User: The target is a CinA C-terminal domain-containing protein from Sutterellaceae. How does the starting minibinder sit on it?

Target: MEEKSIESLAEELGRAALKHGARIATAESCTAGGISYAITSVPGSSGWFDRGFVTYTERSKIEMLGVPMGVIRSRGVVSEDVAAAMAQGALDRSDAAYTVAVTGIAGPDGAEPDKPVGTVCFGFAERTASGIVIESETCHFTGDRAAVRESTVRQALAGLLKRINETSL

Starting design: EKLDLEELKRIVENPEEAVENVFFIYRQVRENLSPSEFEEFIEYVEKLAKEDPEGYKEFLEILGKFGFFARYFRRKR

Predicted complex (target, then binder):
């Protein structure tokens, strides 16, 4: 069974976002705008995509998204905690109702203890009537730097789509 | 990594450690605590914050944005 293409996922995401009257924002480290690029390849995406944050360095995560320095120091920059903080920061600093954040090790270097090359952490944040809901996950992708970045984009789009579709109208 | 209620209480006893672990605490509470354990955890955090409001200010600001916690720590206005 083949995975959905990035183009197909972005198109589906746009339809889901429009159906829910919701905008999306992204916070990207290792993908460096690749998620936003995939989204904006869909004609009419300005109707449902609000903005993207490219926060490649630790300092930019703090300055642009308000990621607490203590979280980075205690959990590491590639962690579910930092991804969650990035997703929250993007939600707080945009008109989006749904955000995705990614931070990971695309390689070929940069492996850490217990975090091999291909480790990518995701944060997903949603604005609800009762406050923000955040979920996170860790994936371990195979392949070279380009393959890891591409898999990250695919997983980010799929994760957003899943969460929007799980929201009742 | 899964923590029980008493372990979570110990983490929040140090306000700097509470901030450093705030997203981890959120995940543990959301995923693993029963409703009664959640209420006990909230009461414990409220007690600590009453005793040291300045120390817990940043922790509560972050925690208060989450749906499970917003009604307990909601900003006025």
């Amino acid at each position: 069974m083949e995975e959905k293409s990035i183009e197909s996922l972005a198109e589906e995401l746009g339809r889901a976002a429009l159906k829910h009257g919701a905008r999306i924002a992204t916070a990207e480290s290792c993908t460096a705008g690749g998620i936003s690029y995939a989204i904006t390849s869909v004609p009419g995406s300005s109707g449902w995509f609000d903005r993207g944050f490219v926060t490649y360095t630790e300092r930019s995560k703090i300055e642009m998204l308000g990621v607490p320095m203590g979280v980075i120091r205690s959990r590491g920059v590639v962690s579910e905690d930092v991804a969650a903080a990035m997703a929250q920061g993007a939600l707080d600093r945009s008109d989006a109702a749904y955000t995705v954040a990614v931070t990971g090790i695309a390689g070929p270097d940069g492996a850490e203890p217990d975090k091999p090359v291909g480790t990518v952490c995701f944060g997903f944040a949603e604005r609800t009537a009762s406050g923000i809901v955040i979920e996170s996950e860790t994936c371990h992708f195979t392949g070279d730097r380009a393959a890891v970045r591409e898999s990250t984009v695919r997983q980010a789009l799929a994760g957003l789509l899943k969460r929007i579709n799980e929201t009742s109208l | 990594e899964k923590l029980d209620l008493e372990e979570l209480k110990r983490i929040v006893e140090n306000p700097e450690e509470a901030v450093e672990n705030v997203f981890f605490i959120y995940r543990q509470v959301r995923e693993n605590l029963s409703p009664s354990e959640f209420e006990e955890f909230i009461e414990y955090v409220e007690k600590l914050a009453k005793e040291d409001p300045e120390g817990y200010k940043e922790f509560l600001e972050i925690l208060g944005k989450f749906g499970f916690f917003a009604r307990y720590f909601r900003r006025k206005r």

Expert: The binder's second helix lies against a helical face of the target, while binder residues 65 to 67 meet a neighboring strand. All structures and outcomes here are computed predictions, untested by experiment.

User: What does leucine in place of binder Phe66 do?

Expert: Phe66, in a loop, rests on target Ile134. The calculation disfavors the swap. No reliable pose emerges, so in this setting the ring may help seat the loop.

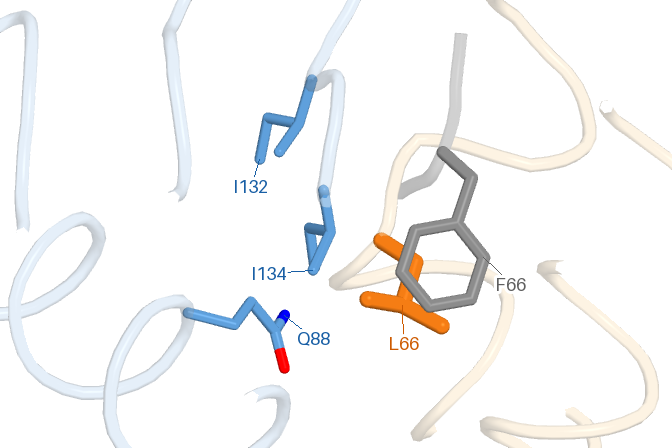
Leucine (new, orange) in place of Phe66 (old, gray), with target Gln88, Ile132 and Ile134 in blue. In every panel, a dashed line is a polar contact in that particular model; the discussion ignores those that don't recur across predictions.

User: And proline in place of Arg27, with arginine in place of Ile62?

Expert: Arg27 forms a salt bridge with target Asp81; Ile62 grazes target Pro68 and Gln88. This candidate is strongly disfavored and has no dependable placement. Proline removes the charge and may distort the helix, though either swap could be responsible.

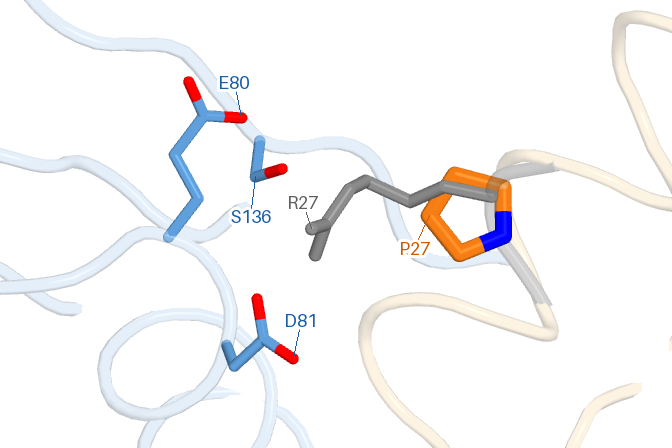
Proline at 27, overlaid on the earlier pose near target Asp81.

User: What about leucine in place of Glu20, isoleucine in place of Glu58 and tryptophan in place of Phe66?

Expert: On the target, Glu20 touches Gly70 and Ser74, Glu58 brushes Pro68, and Phe66 meets Ile134. The combination is disfavored. With the pose uncertain, contacts cannot explain why.

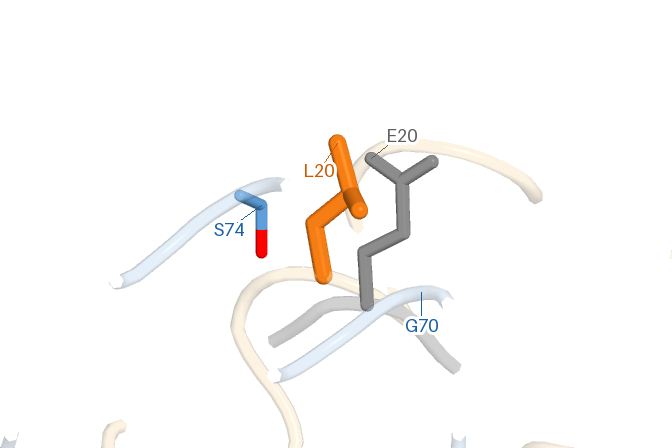
Leucine at 20, beside target Gly70 and Ser74.

User: Aspartate in place of Ser34, glycine in place of Lys65 and tyrosine in place of Phe66?

Expert: Ser34 has no steady partner. Lys65 pairs with target Asp92 and bonds backbone to backbone with Ile132, beside Phe66's contact with Ile134. The calculation disfavors these swaps and leaves the pose unresolved. Losing the salt bridge may contribute.

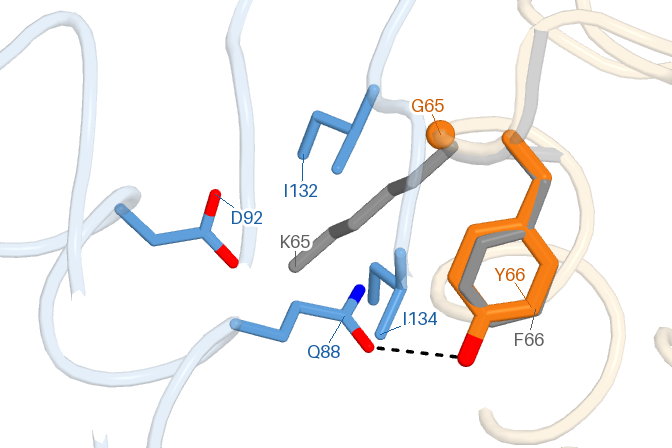
Glycine at 65 and tyrosine at 66, near target Asp92, Ile132 and Ile134.

User: How about methionine in place of Phe23, tryptophan in place of Arg30 and leucine in place of Phe66?

Expert: Phe23 nestles among target Val71, Asp81, Ala84, Ala85, Gln88 and Ile134. Arg30 pairs with target Glu135, and Phe66 touches Ile134. The set is heavily disfavored. It finds no clear pose, perhaps because packing and a charge pair are disturbed together.

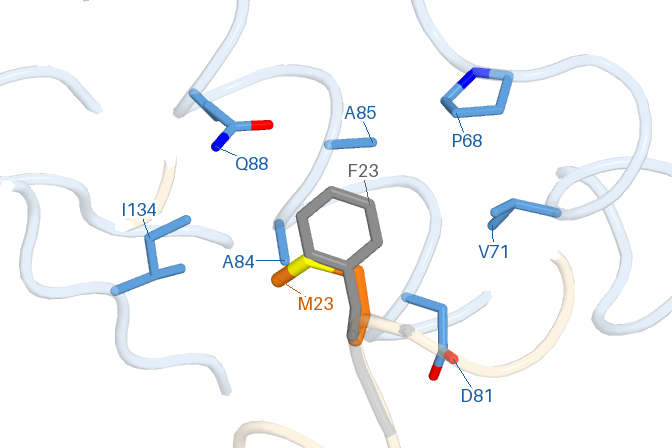
Methionine at 23, overlaid on the earlier pose near target Ala84, Ala85 and Gln88.

User: Isoleucine in place of Phe23, alanine in place of Phe66 and tryptophan in place of Gly67?

Expert: Both rings touch target Ile134, and Gly67 shares a backbone hydrogen bond with target Ile132. The calculation strongly disfavors this candidate. Its placement is unreliable; the loop may need glycine's flexibility, and the smaller side chains could leave gaps.

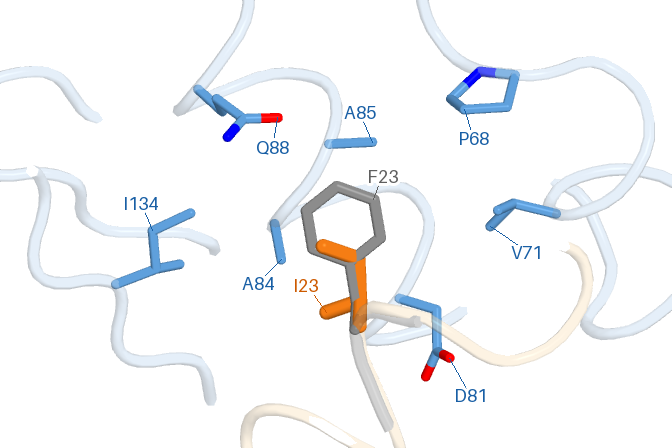
Isoleucine at 23, overlaid on the earlier pose near target Ala84 and Ile134.

User: Tryptophan in place of Glu20, isoleucine in place of Phe24 and leucine in place of Phe66?

Expert: The original side chains lie against target Ser74, Arg75 and Ile134, respectively. This trio is disfavored by a wide margin, with no settled pose. Possibly a flat ring suits Arg75 better than branched isoleucine does.

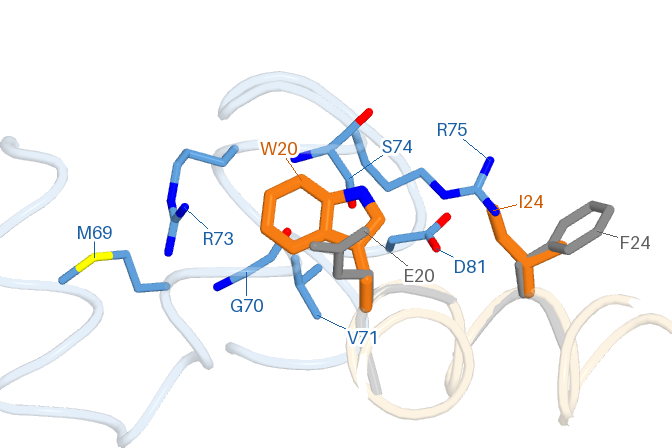
Tryptophan at 20 and isoleucine at 24, overlaid on the earlier pose near target Ser74 and Arg75.

User: What happens with arginine in place of Glu20, valine in place of Phe23 and tyrosine in place of Phe66?

Expert: Glu20 meets target Gly70 and Ser74, Phe23 fills the pocket around Ala84, and Phe66 covers Ile134. The result is sharply disfavored, and the pose is uncertain. Valine may be too short for the pocket, though its effect is not isolated.

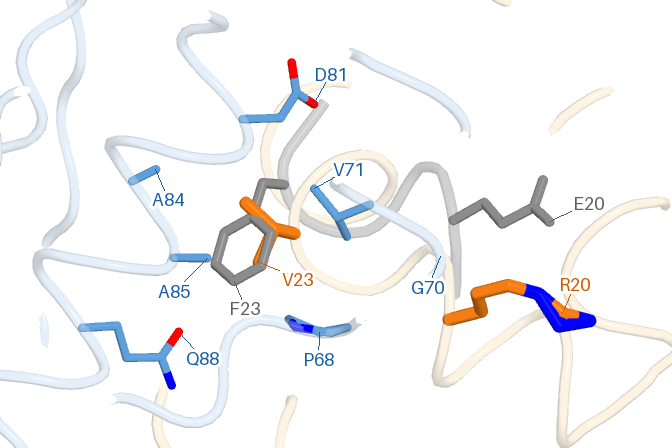
Valine at 23 and arginine at 20, near target Gly70, Ala84 and Gln88.

User: And tyrosine in place of Phe23?

Expert: Phe23 contacts six target residues in that pocket, including Gln88. The calculation strongly favors this swap, making it the current lead. Tyr23 keeps those neighbors and adds a hydrogen bond to Gln88, so its hydroxyl probably supplies a polar partner without sacrificing ring packing.

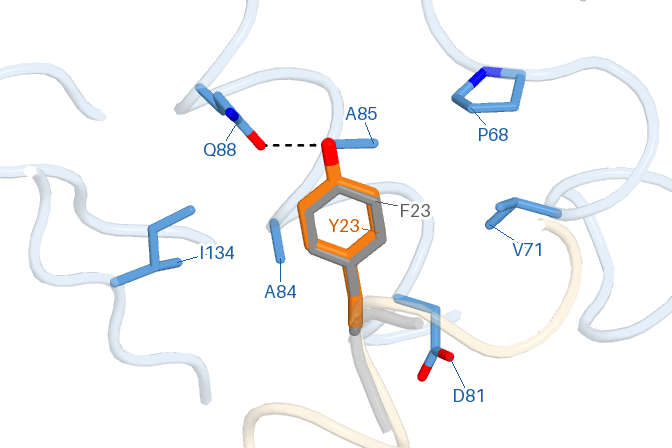
Tyrosine at 23, among target Ala84, Ala85, Gln88 and Ile134.

User: On that lead, what about glutamate in place of Asn21, aspartate in place of Phe24 and proline in place of Phe66?

Expert: Asn21 hydrogen-bonds to target Arg75, Phe24 leans on that arginine, and Phe66 now touches target Gln88 and Ile134. The candidate is heavily disfavored and cannot be placed reliably. Aspartate may be repelled by target Asp81, and proline may strain the loop.

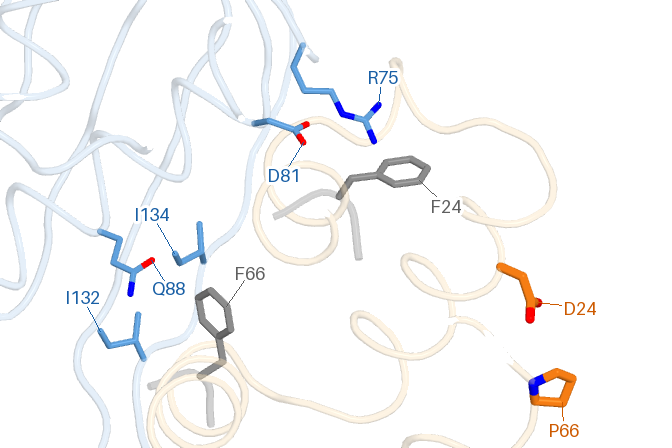
Proline at 66 and aspartate at 24, overlaid on the earlier pose near target Arg75, Asp81 and Ile134.

User: Aspartate in place of Asn21, arginine in place of Tyr23 and asparagine in place of Gly67?

Expert: The outgoing residues hydrogen-bond to target Arg75, Gln88 and Ile132, respectively. Together the swaps are strongly disfavored. No clear pose forms; burying arginine's charge in a largely nonpolar pocket is one plausible cost.

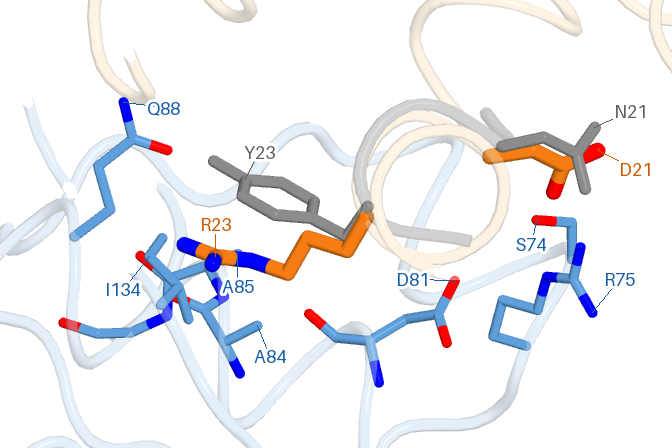
Arginine at 23 and aspartate at 21, overlaid on the earlier pose near target Arg75 and Gln88.

User: Tryptophan in place of Glu20, leucine in place of Tyr23 and tyrosine in place of Phe66?

Expert: In this lead, Glu20 also forms a salt bridge with target Arg73, while both rings touch target Gln88 and Ile134. The calculation sharply disfavors the set. Its pose is doubtful, perhaps reflecting loss of that bridge and Tyr23's hydrogen bond.

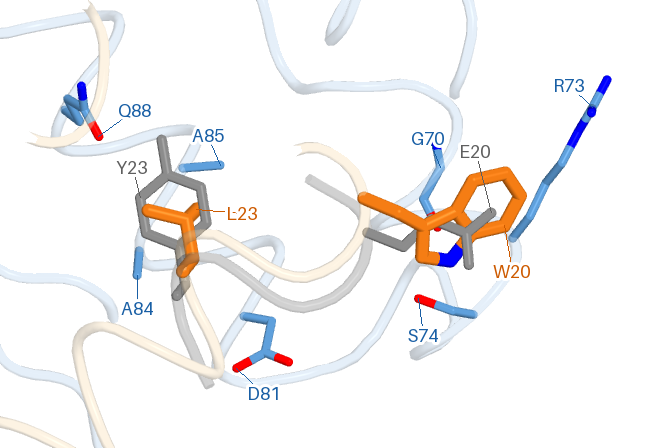
Leucine at 23 and tryptophan at 20, near target Arg73 and Gln88.

User: What about tryptophan in place of Phe66 alone?

Expert: Phe66 sits against target Gln88 and Ile134. The swap is strongly disfavored. Trp66 hydrogen-bonds to Gln88 and touches Ile132 and Ile134, so the contacts do not explain the result.

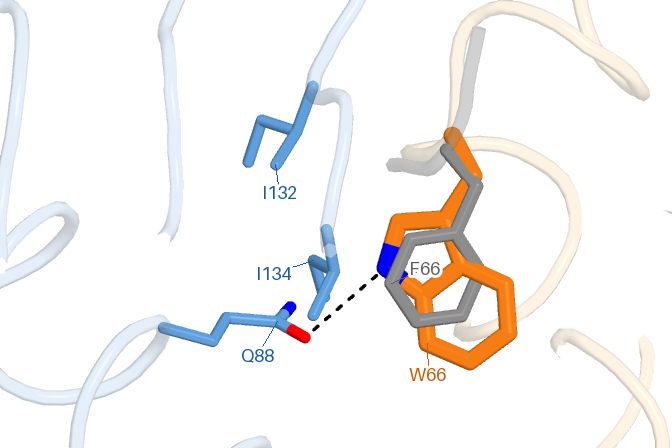
Tryptophan at 66, beside target Gln88, Ile132 and Ile134.

User: Aspartate in place of Arg27?

Expert: Arg27 pairs with target Asp81. Reversing the charge is heavily disfavored and leaves no dependable pose. Repulsion between two acids probably replaces the salt bridge.

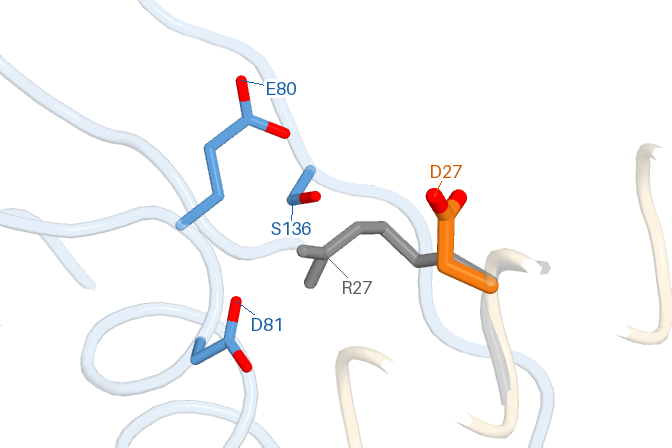
Aspartate at 27, overlaid on the earlier pose near target Glu80 and Asp81.

User: Methionine in place of Val19, with glutamate in place of Arg71?

Expert: Val19 touches target Pro68; binder Arg71, in the fifth helix, has no steady partner. The calculation favors the pair, which joins Tyr23 in the current lead. Met19 stays on Pro68, and Glu71 reaches target Ser130. That added contact may help, but neither swap is tested alone.

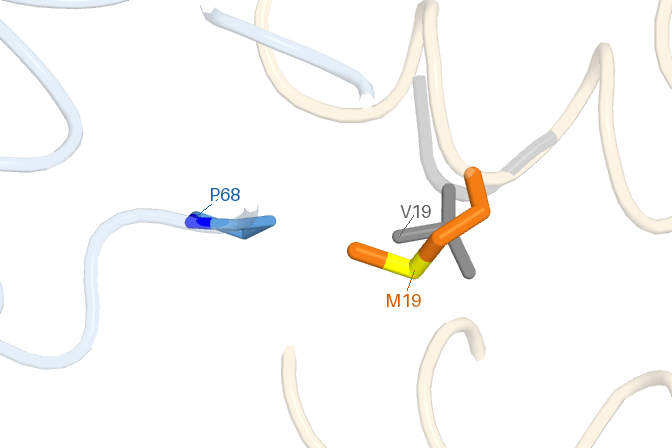
Methionine at 19, beside target Pro68.

User: Methionine in place of Ile42, leucine in place of Phe66 and lysine in place of Phe68?

Expert: Of these binder residues, only Phe66 steadily touches the target, at Gln88 and Ile134. This candidate is favored and becomes the current lead. Leu66 lies against target Ile132 and Ile134, while binder Lys65 loses its packing against Ile132. Leucine alone is disfavored in the starting design, so its effect may depend on context, or its companions may supply the gain.

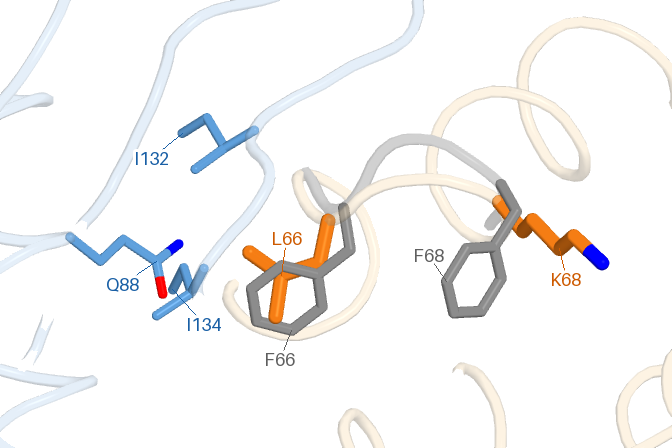
Leucine at 66 and lysine at 68, with target Gln88, Ile132 and Ile134.

User: Arginine in place of Tyr23, with leucine in place of Phe24?

Expert: Tyr23 occupies the pocket and bonds to target Gln88; Phe24 rests on target Arg75. The pair is strongly disfavored. No trustworthy pose remains, suggesting that one or both rings help anchor the helix.

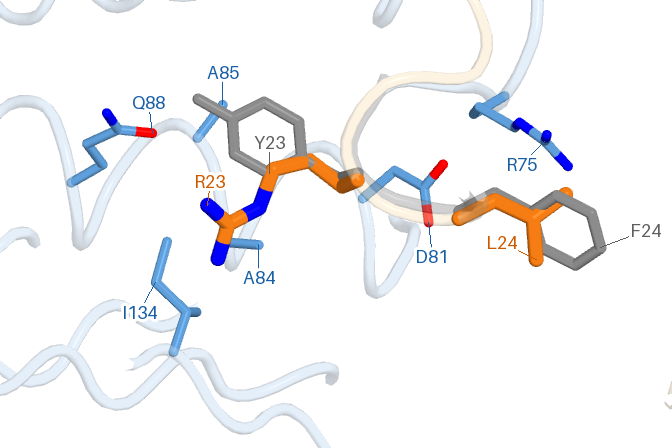
Arginine at 23 and leucine at 24, overlaid on the earlier pose near target Arg75 and Gln88.

User: And threonine in place of Glu71?

Expert: In the current lead, Glu71 touches and hydrogen-bonds to target Ser130. The calculation disfavors threonine by a wide margin. Thr71 makes no steady contact, probably being too short, and binder Arg30 loses its salt bridge with target Glu135.

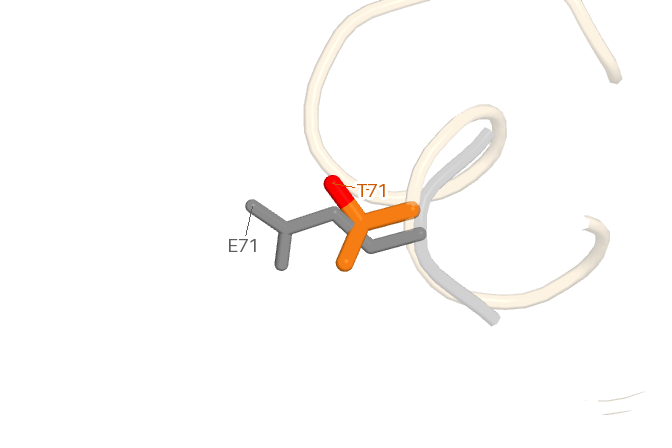
Threonine at 71, with the earlier binder overlaid on the new pose and no target residue close enough to draw.

User: Which design is best overall, and what does this target want?

Expert: The best carries Met19, Tyr23, Met42, Leu66, Lys68 and Glu71. It is strongly favored over the start, with a confidently predicted interface.

Final design: EKLDLEELKRIVENPEEAMENVYFIYRQVRENLSPSEFEEFMEYVEKLAKEDPEGYKEFLEILGKLGKFAEYFRRKR

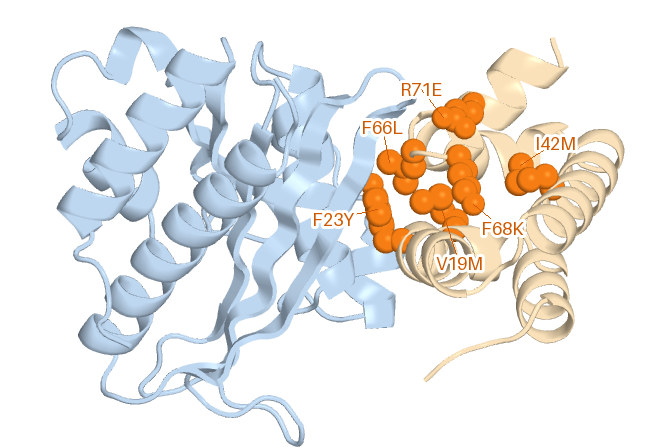
The final complex, with the target pale blue, the binder pale orange and side chains differing from the start as orange spheres.

The predictions favor tyrosine at binder position 23, the clearest single gain, with its ring against target Ala84, Ala85 and Ile134 and a hydrogen bond to Gln88. Nearby, the favored design puts Met19 on target Pro68, Glu20 on Ser74, and Asn21 and Phe24 on Arg75. Positive side chains at binder positions 27, 30 and 65 meet target Asp81, Glu135 and Asp92.

Along the target strand, binder Tyr26 bonds to the backbone of Ile134, and Lys65 and Gly67 to that of Ile132. Binder position 66 suits phenylalanine or leucine, depending on context, and 71 suits a glutamate that reaches target Ser130.

The predictions argue against aspartate at 27, tryptophan at 66 and threonine at 71. Prolines at the interface, nonaromatic residues at 23 or 24, and replacements for Gly67 also look risky, though that evidence comes only from combined swaps.